The target is a Pentapetalae homolog of the cytosolic iron-sulfur protein assembly protein CIAO1, possibly just one domain of it. The site is a patch of strands and neighboring loops, and the binder is an antibody Fv.

Target sequence: MENSDCEAQFAEGNIELKELQTLEGHTDRVWSVAWKPGSAAAPPTLSSCSGDKTIRIWQMNPSTGLFHCKEVLDETHTRTVRSCAWSPNGEFLATASFDATTAIWKQVGDEYEVVTTLEVLCY

Starting design: VH: EVQLVQSGAEVKKPGSSVKVSCKASGGTFSISSISWVRQAPGQGLEWMGVINLLYGVPNYAQKFQGRVTITADESTSTAYMELSSLRSEDTAVYYCARYNIPISEERAVYWGQGTLVTVSS VL: NFMLTQPHSVSESPGKTVTISCTRSSGSIGEPDVQWYQQRPGSAPTTVIYENSKRPSGVPDRFSGSIDSSSNSASLTISGLKTEDEADYYCQSDDNDNYTEVFGGGTKLTVL

Predicted starting complex, target first:
Amino acid sequence: MENSDCEAQFAEGNIELKELQTLEGHTDRVWSVAWKPGSAAAPPTLSSCSGDKTIRIWQMNPSTGLFHCKEVLDETHTRTVRSCAWSPNGEFLATASFDATTAIWKQVGDEYEVVTTLEVLCY
Amino acid sequence: EVQLVQSGAEVKKPGSSVKVSCKASGGTFSISSISWVRQAPGQGLEWMGVINLLYGVPNYAQKFQGRVTITADESTSTAYMELSSLRSEDTAVYYCARYNIPISEERAVYWGQGTLVTVSS
Amino acid sequence: NFMLTQPHSVSESPGKTVTISCTRSSGSIGEPDVQWYQQRPGSAPTTVIYENSKRPSGVPDRFSGSIDSSSNSASLTISGLKTEDEADYYCQSDDNDNYTEVFGGGTKLTVL
């Protein structure tokens, strides 16, 4: 199976990857990361979810470009948080866990609050 | 090595605008940030704003919001600070300062030589 | 919003050690990192300490930076003082909540 379109995409130039930072804080495997959809008013923001049962919210310092842990979302999921995803406008974060729930979080001021919890049911 | 070379001194009248340039060499301009800091005669350093080139959005000190515009031109590796509605108290030396973002580079702040802007009638 | 407070001036004799303090009014000092800048008269600032305690290439090891959580302050320590160290010194950190940079008021170091 050929992948010639990928090779053509690299024909013109050199791509260099530069490591910006390693984000440390989670105490178990990180299963998912998600970029918060951007706005002109806020620096880049990233969520991560982990087997440590938490989600961390990371935000870039505009001056240094370093991400810092802005929030640890804990005490909600009782098992591994397997996936996280932002709503298209960035107002909500959904976090899915092996505890058979998905939590919906909304930022209220400087903190994130659970606004509802959905149980995983197949109908 | 990172170097920042600023445009030359300017004399301006009240009510006009000034645009100071800051040409960077060394490092990778597109993954850096450029801050602007001014110093009135005999005074300390006063932060004006920053532009982070990784995502291209400036942040301004509240005092200068509405009067300052910070931009960059990646093709020339040059940042700009424009200050409008100049008054005599805007007389100061204006500095650009650069942060290298990648952890593989020395992330010490690098300073330009300064640009004296004198606002007088 | 927070402030960084420095003494207005300090003085010490050549060969001695001086410490310049930088006290943060709220939140934790050192997070974000503290920078220290030296400004000799008539010159642009230069960085002598970044990321709380690191020295840029070319800065002598007699310059050191430290963080004291109990007093919520950063310190710049200069040992073996030389007359060329006579300058203004500024601490700086960032405000991650407001996306701004915060400078201390500066300290004039006199080497007697």

Numbering runs sequentially along each chain, not by an antibody scheme. The starting design gathers around target residues Q59 to H68, with flanking contacts at K18 to L20, P43 and P44. All structures and outcomes are computed, not measured, and reflect how a structure prediction model rates each variant's interface. Each step makes a replacement in the incumbent, the best design so far.

## Step 1: heavy-chain Y55→S

Heavy-chain Y55, in CDR-H2, lies against target P43, P44 and M60. With serine, the design ranks far worse, and the model cannot place it reliably. Serine is probably too small and polar to cover this nonpolar patch as the ring does.

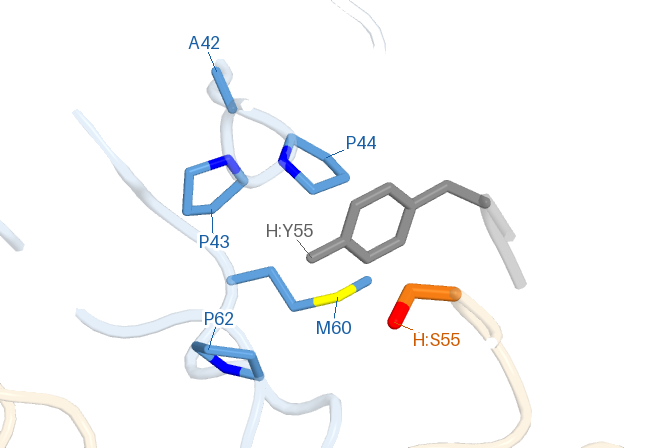
Heavy-chain Y55→S near target P43, P44 and M60, with the old side chain gray, the new one orange and target residues blue. In every panel, a dashed line is a polar contact in that particular model; the text follows the consensus of the predictions, so the two can differ.

## Step 2: heavy-chain N59→L

Heavy-chain N59, also in CDR-H2, has no consistent contact with the target. The replacement is predicted to be neutral and is not kept. Leucine reaches target P62, but this extra packing appears to add little.

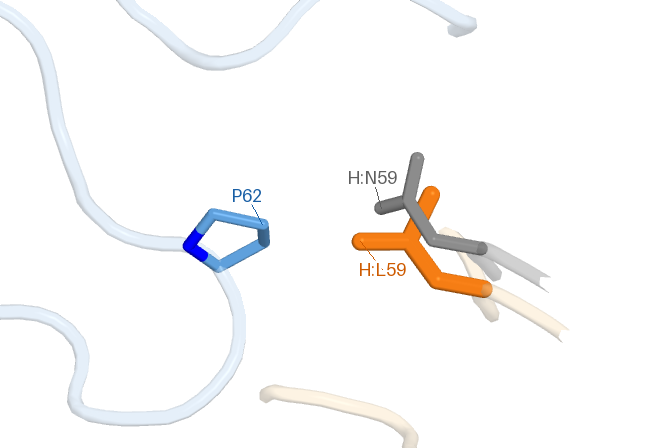
Heavy-chain N59→L beside target P62.

## Step 3: heavy-chain P102→Y

In CDR-H3, heavy-chain P102 rests on target L20. Tyrosine ranks about level with the incumbent, which stays. The ring meets target K18 and L20, and heavy-chain I101 also reaches L20. Losses elsewhere may cancel these gains: heavy-chain I31 leaves target K18, heavy-chain L54 leaves target M60, and heavy-chain N52 loses its hydrogen bond to target P62.

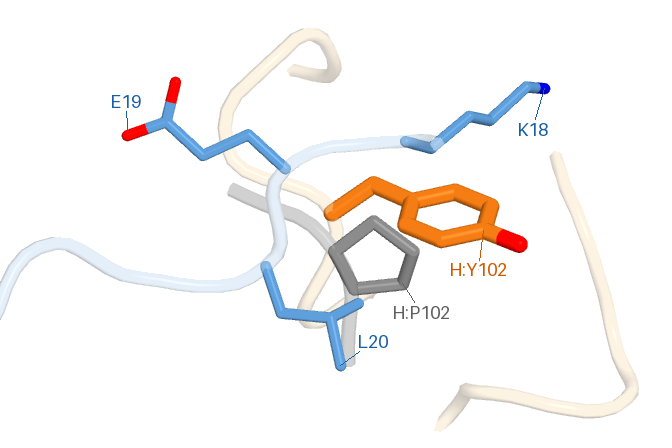
Heavy-chain P102→Y with target K18, E19 and L20.

## Step 4: heavy-chain S33→D

Heavy-chain S33, in CDR-H1, hydrogen-bonds to the backbone of target S63. Aspartate is predicted to be strongly deleterious. No dependable pose emerges, but a plausible cause is that a larger, charged group, unable to donate a hydrogen bond, fits poorly against this backbone.

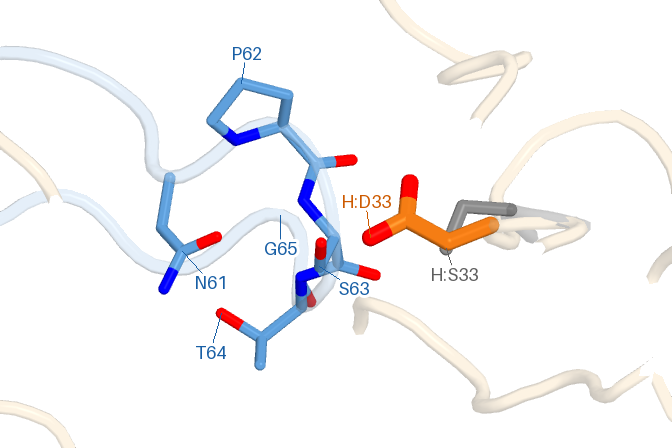
Heavy-chain S33→D laid onto the incumbent's pose, with target N61 to G65.

## Step 5: light-chain Y99→R

Light-chain Y99, in CDR-L3, hydrogen-bonds to target Q59 and leans on target P62. The arginine variant ranks far worse, and its placement is uncertain. A flexible, charged side chain probably cannot reproduce tyrosine's flat face and well-positioned hydroxyl.

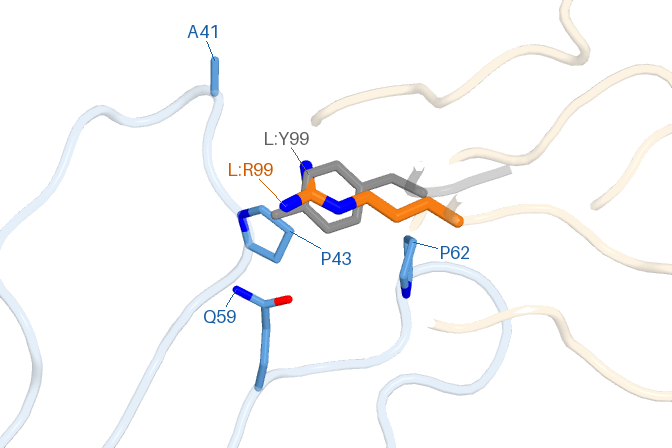
Light-chain Y99→R among target P43, Q59 and P62.

## Step 6: light-chain N98→T

The neighboring light-chain N98 makes no lasting target contact. Threonine ranks better and enters the incumbent. It makes no lasting contact either, so the contacts do not explain the gain; an effect on the shape of CDR-L3 is one possibility.

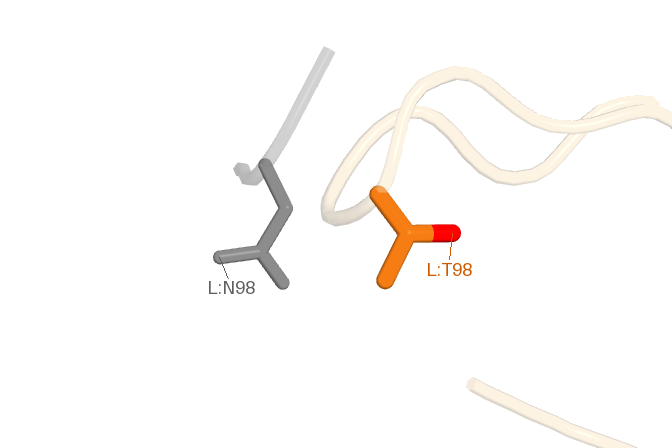
Light-chain N98→T, with no target residue near enough to draw.

## Step 7: heavy-chain I101→S

Heavy-chain I101, in CDR-H3, sits against target G65. The replacement is predicted to be beneficial and is carried forward.

Serine has no regular target partner, but the interface shifts. Heavy-chain Y55 gains a hydrogen bond to the backbone of target A42, while heavy-chain S33 and N52 settle against target S63 and M60, respectively. Heavy-chain I31, V50 and I103 give up their respective contacts with target K18, S63 and E19. Removing bulk may let the other loops seat more favorably.

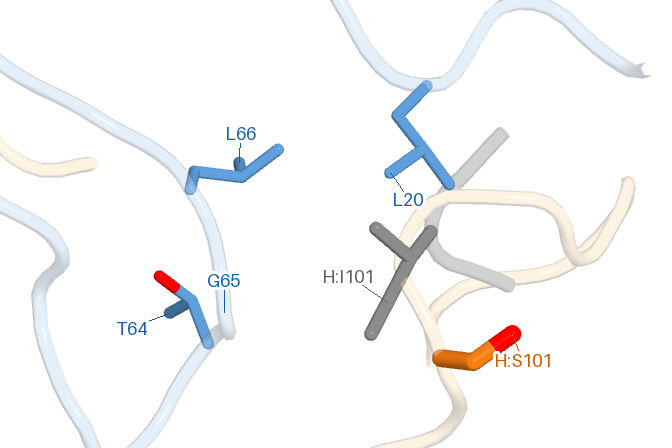
Heavy-chain I101→S near target L20, T64, G65 and L66.

## Step 8: light-chain Y99→Q

Light-chain Y99 now touches target P43, Q59, N61, P62 and H68, with hydrogen bonds to Q59 and H68. Glutamine ranks worse. It retains only the packing against P43 and P62, and heavy-chain Y55 loses its bond to target A42. Together with the arginine result, this suggests that polar groups alone cannot stand in for the ring.

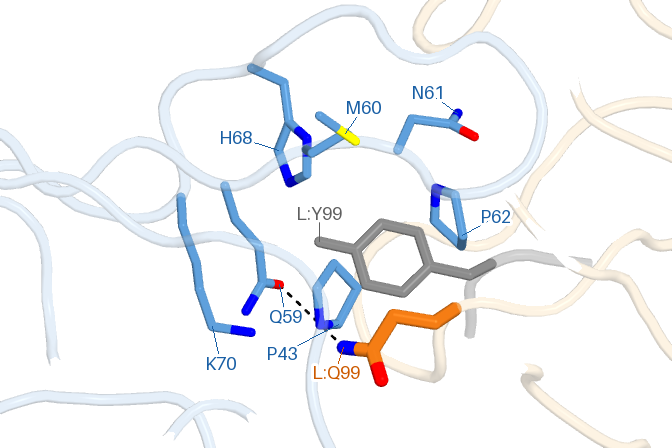
Light-chain Y99→Q with target P43, Q59, N61, P62 and H68.

## Step 9: light-chain N96→Q

Light-chain N96, in CDR-L3, hydrogen-bonds to target N61 and contacts target H68. Lengthening it to glutamine is predicted to be neutral, so asparagine stays. Glutamine keeps the H68 contact and loses the N61 bond, while its backbone bonds to target K70, apparently an even trade.

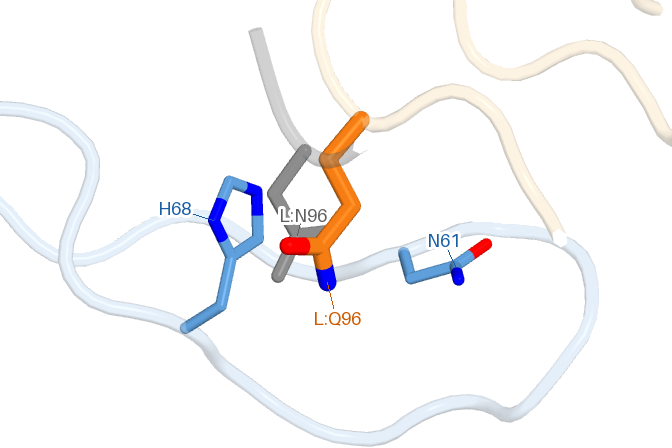
Light-chain N96→Q beside target N61 and H68.

## Step 10: heavy-chain N52→Y

Heavy-chain N52, in CDR-H2, touches target M60 and P62 and hydrogen-bonds to the P62 backbone. The prediction for tyrosine is deleterious. The ring spreads over target M60 and P62 to G65 but lacks that bond. Despite some gains elsewhere, heavy-chain S33 and Y99 lose their packing against target S63, as does heavy-chain Y55 against target A42. The bulk probably displaces its neighbors.

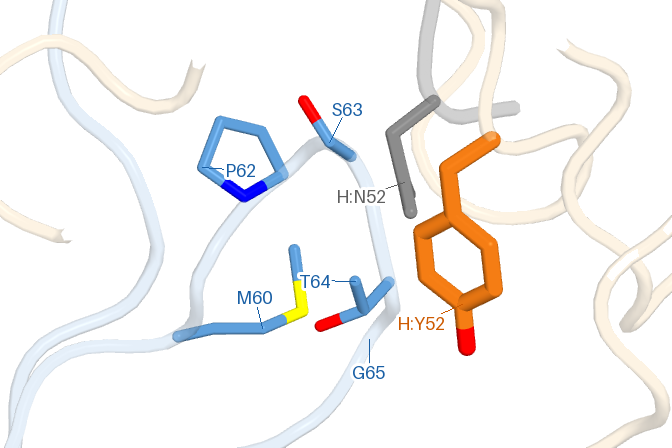
Heavy-chain N52→Y with target M60 and P62 to G65.

## Step 11: light-chain N96→Y

Light-chain N96 still links target N61 and H68. Tyrosine ranks about the same and is not adopted. It lies against both, without the hydrogen bond. Light-chain D94 gains packing against target N61, but light-chain Y99 loses hold of target N61 and H68, and light-chain D97 approaches the like-charged target D110. The gains and costs may balance.

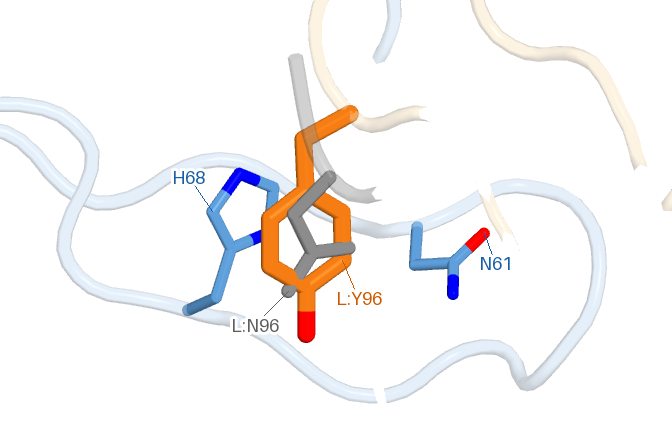
Light-chain N96→Y beside target N61 and H68.

## Step 12: heavy-chain Y99→R

Heavy-chain Y99, in CDR-H3, contacts target S63 and T64. With arginine the design ranks better and becomes the incumbent. Arginine keeps only S63. Light-chain D94 trades a hydrogen bond to target N61 for contact with target T64, and the backbone of light-chain N96 bonds to target H68, although heavy-chain S33 loses its packing against target S63. The benefit may come from this resettling of the light chain, since arginine forms no salt bridge with the target.

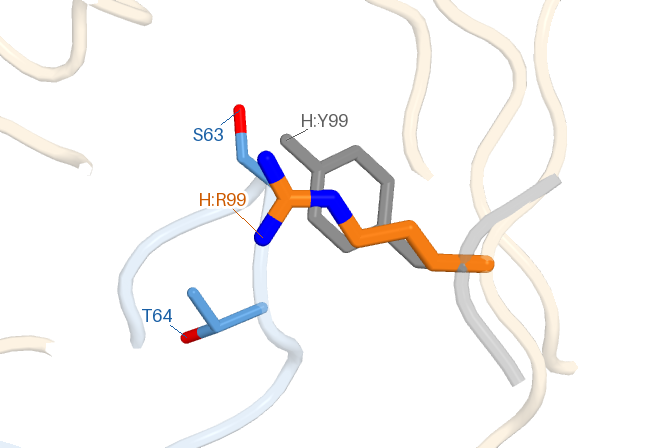
Heavy-chain Y99→R next to target S63 and T64.

## Step 13: heavy-chain V57→L

Heavy-chain V57, in CDR-H2, only grazes target A40. Leucine is predicted to be neutral, leaving the incumbent unchanged. It covers target A40, A41 and A42, and heavy-chain L54 meets target M60. These small alanine side chains may offer too little surface to matter.

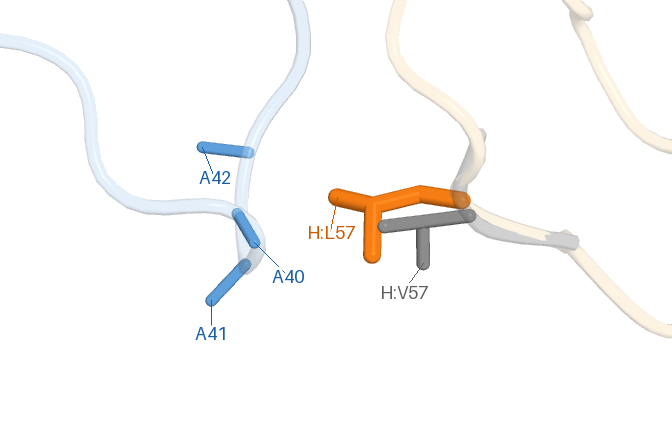
Heavy-chain V57→L along target A40, A41 and A42.

## Step 14: heavy-chain P102→E

Heavy-chain P102 now nestles against target L20, G65 and L66. Glutamate ranks on a par with it, and proline is retained. Glutamate leaves that patch for a salt bridge with target K18. Among other shifts, heavy-chain I103 leaves target L20, and the bond to the target P62 backbone passes from heavy-chain N52 to S33. The charge pair plausibly offsets the lost packing.

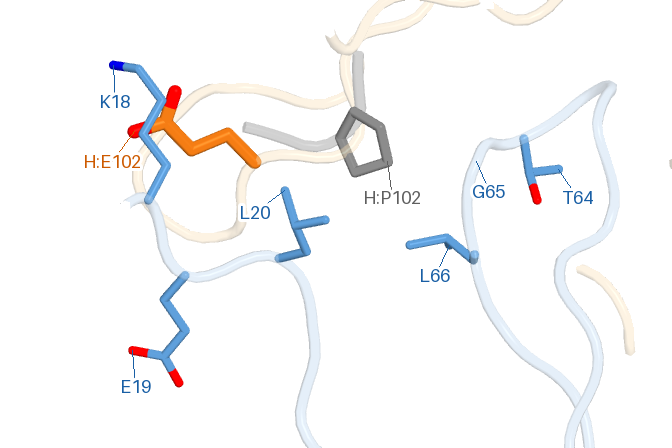
Heavy-chain P102→E with target K18, L20, G65 and L66.

## Step 15: heavy-chain P102→I

The same proline, on target L20, G65 and L66, becomes isoleucine. This variant ranks worse. Isoleucine touches only target K18, and heavy-chain R99 loses target S63. It seems to give up the patch without compensation, whereas tyrosine, in an earlier incumbent, keeps L20, and glutamate gains a salt bridge.

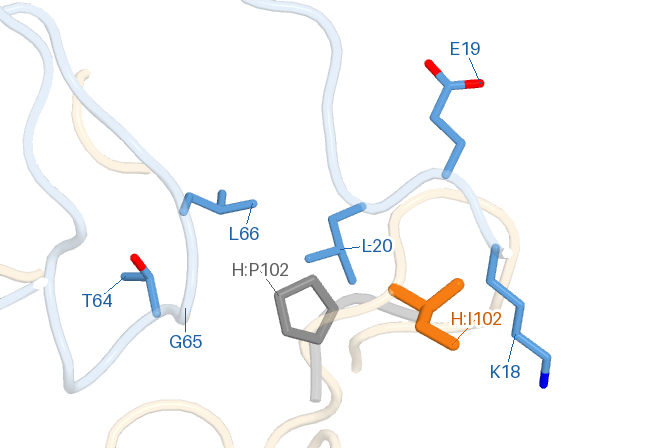
Heavy-chain P102→I with target K18, L20, G65 and L66.

## The resulting design

Best design overall: VH: EVQLVQSGAEVKKPGSSVKVSCKASGGTFSISSISWVRQAPGQGLEWMGVINLLYGVPNYAQKFQGRVTITADESTSTAYMELSSLRSEDTAVYYCARRNSPISEERAVYWGQGTLVTVSS VL: NFMLTQPHSVSESPGKTVTISCTRSSGSIGEPDVQWYQQRPGSAPTTVIYENSKRPSGVPDRFSGSIDSSSNSASLTISGLKTEDEADYYCQSDDNDTYTEVFGGGTKLTVL

It carries light-chain N98→T and heavy-chain I101→S/Y99→R. It ranks far better than the start, and its interface is predicted with moderate confidence.

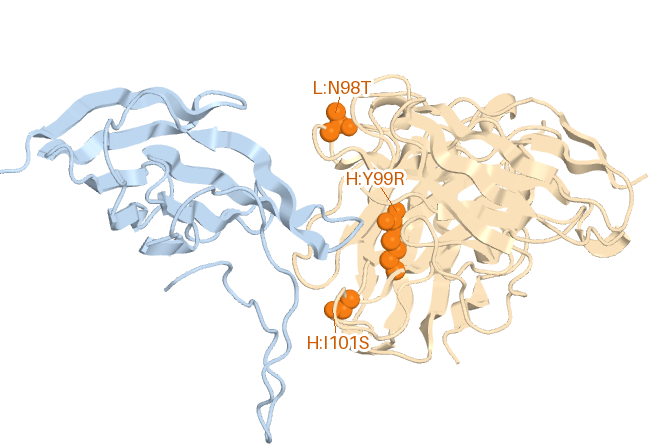
The whole final complex, with the target pale blue, the binder pale orange and side chains that differ from the start as orange spheres.

The predictions favor tyrosine at two anchor positions: heavy-chain 55, over target P43 and P44, and light-chain 99, which covers target P62 and hydrogen-bonds to target Q59 and H68. Along the backbone of target P62 and S63, they favor small, uncharged hydrogen-bonding residues, heavy-chain N52 and S33. In heavy-chain CDR-H3, they prefer arginine at 99 and a small serine at 101, while 102 appears to need either contact with target L20 or a charge pair with target K18. Light-chain 96 tolerates the amide and aromatic side chains tried, all of which touch target H68, and threonine is preferred at light-chain 98 for unclear reasons.

The predictions argue against stripping either anchor of its ring, putting negative charge at heavy-chain 33 or bulk at heavy-chain 52, and placing isoleucine at heavy-chain 102. Extra nonpolar contact from heavy-chain 57 or 59 brings no predicted gain, so fit around the target's P62 to T64 loop appears to matter more than added surface.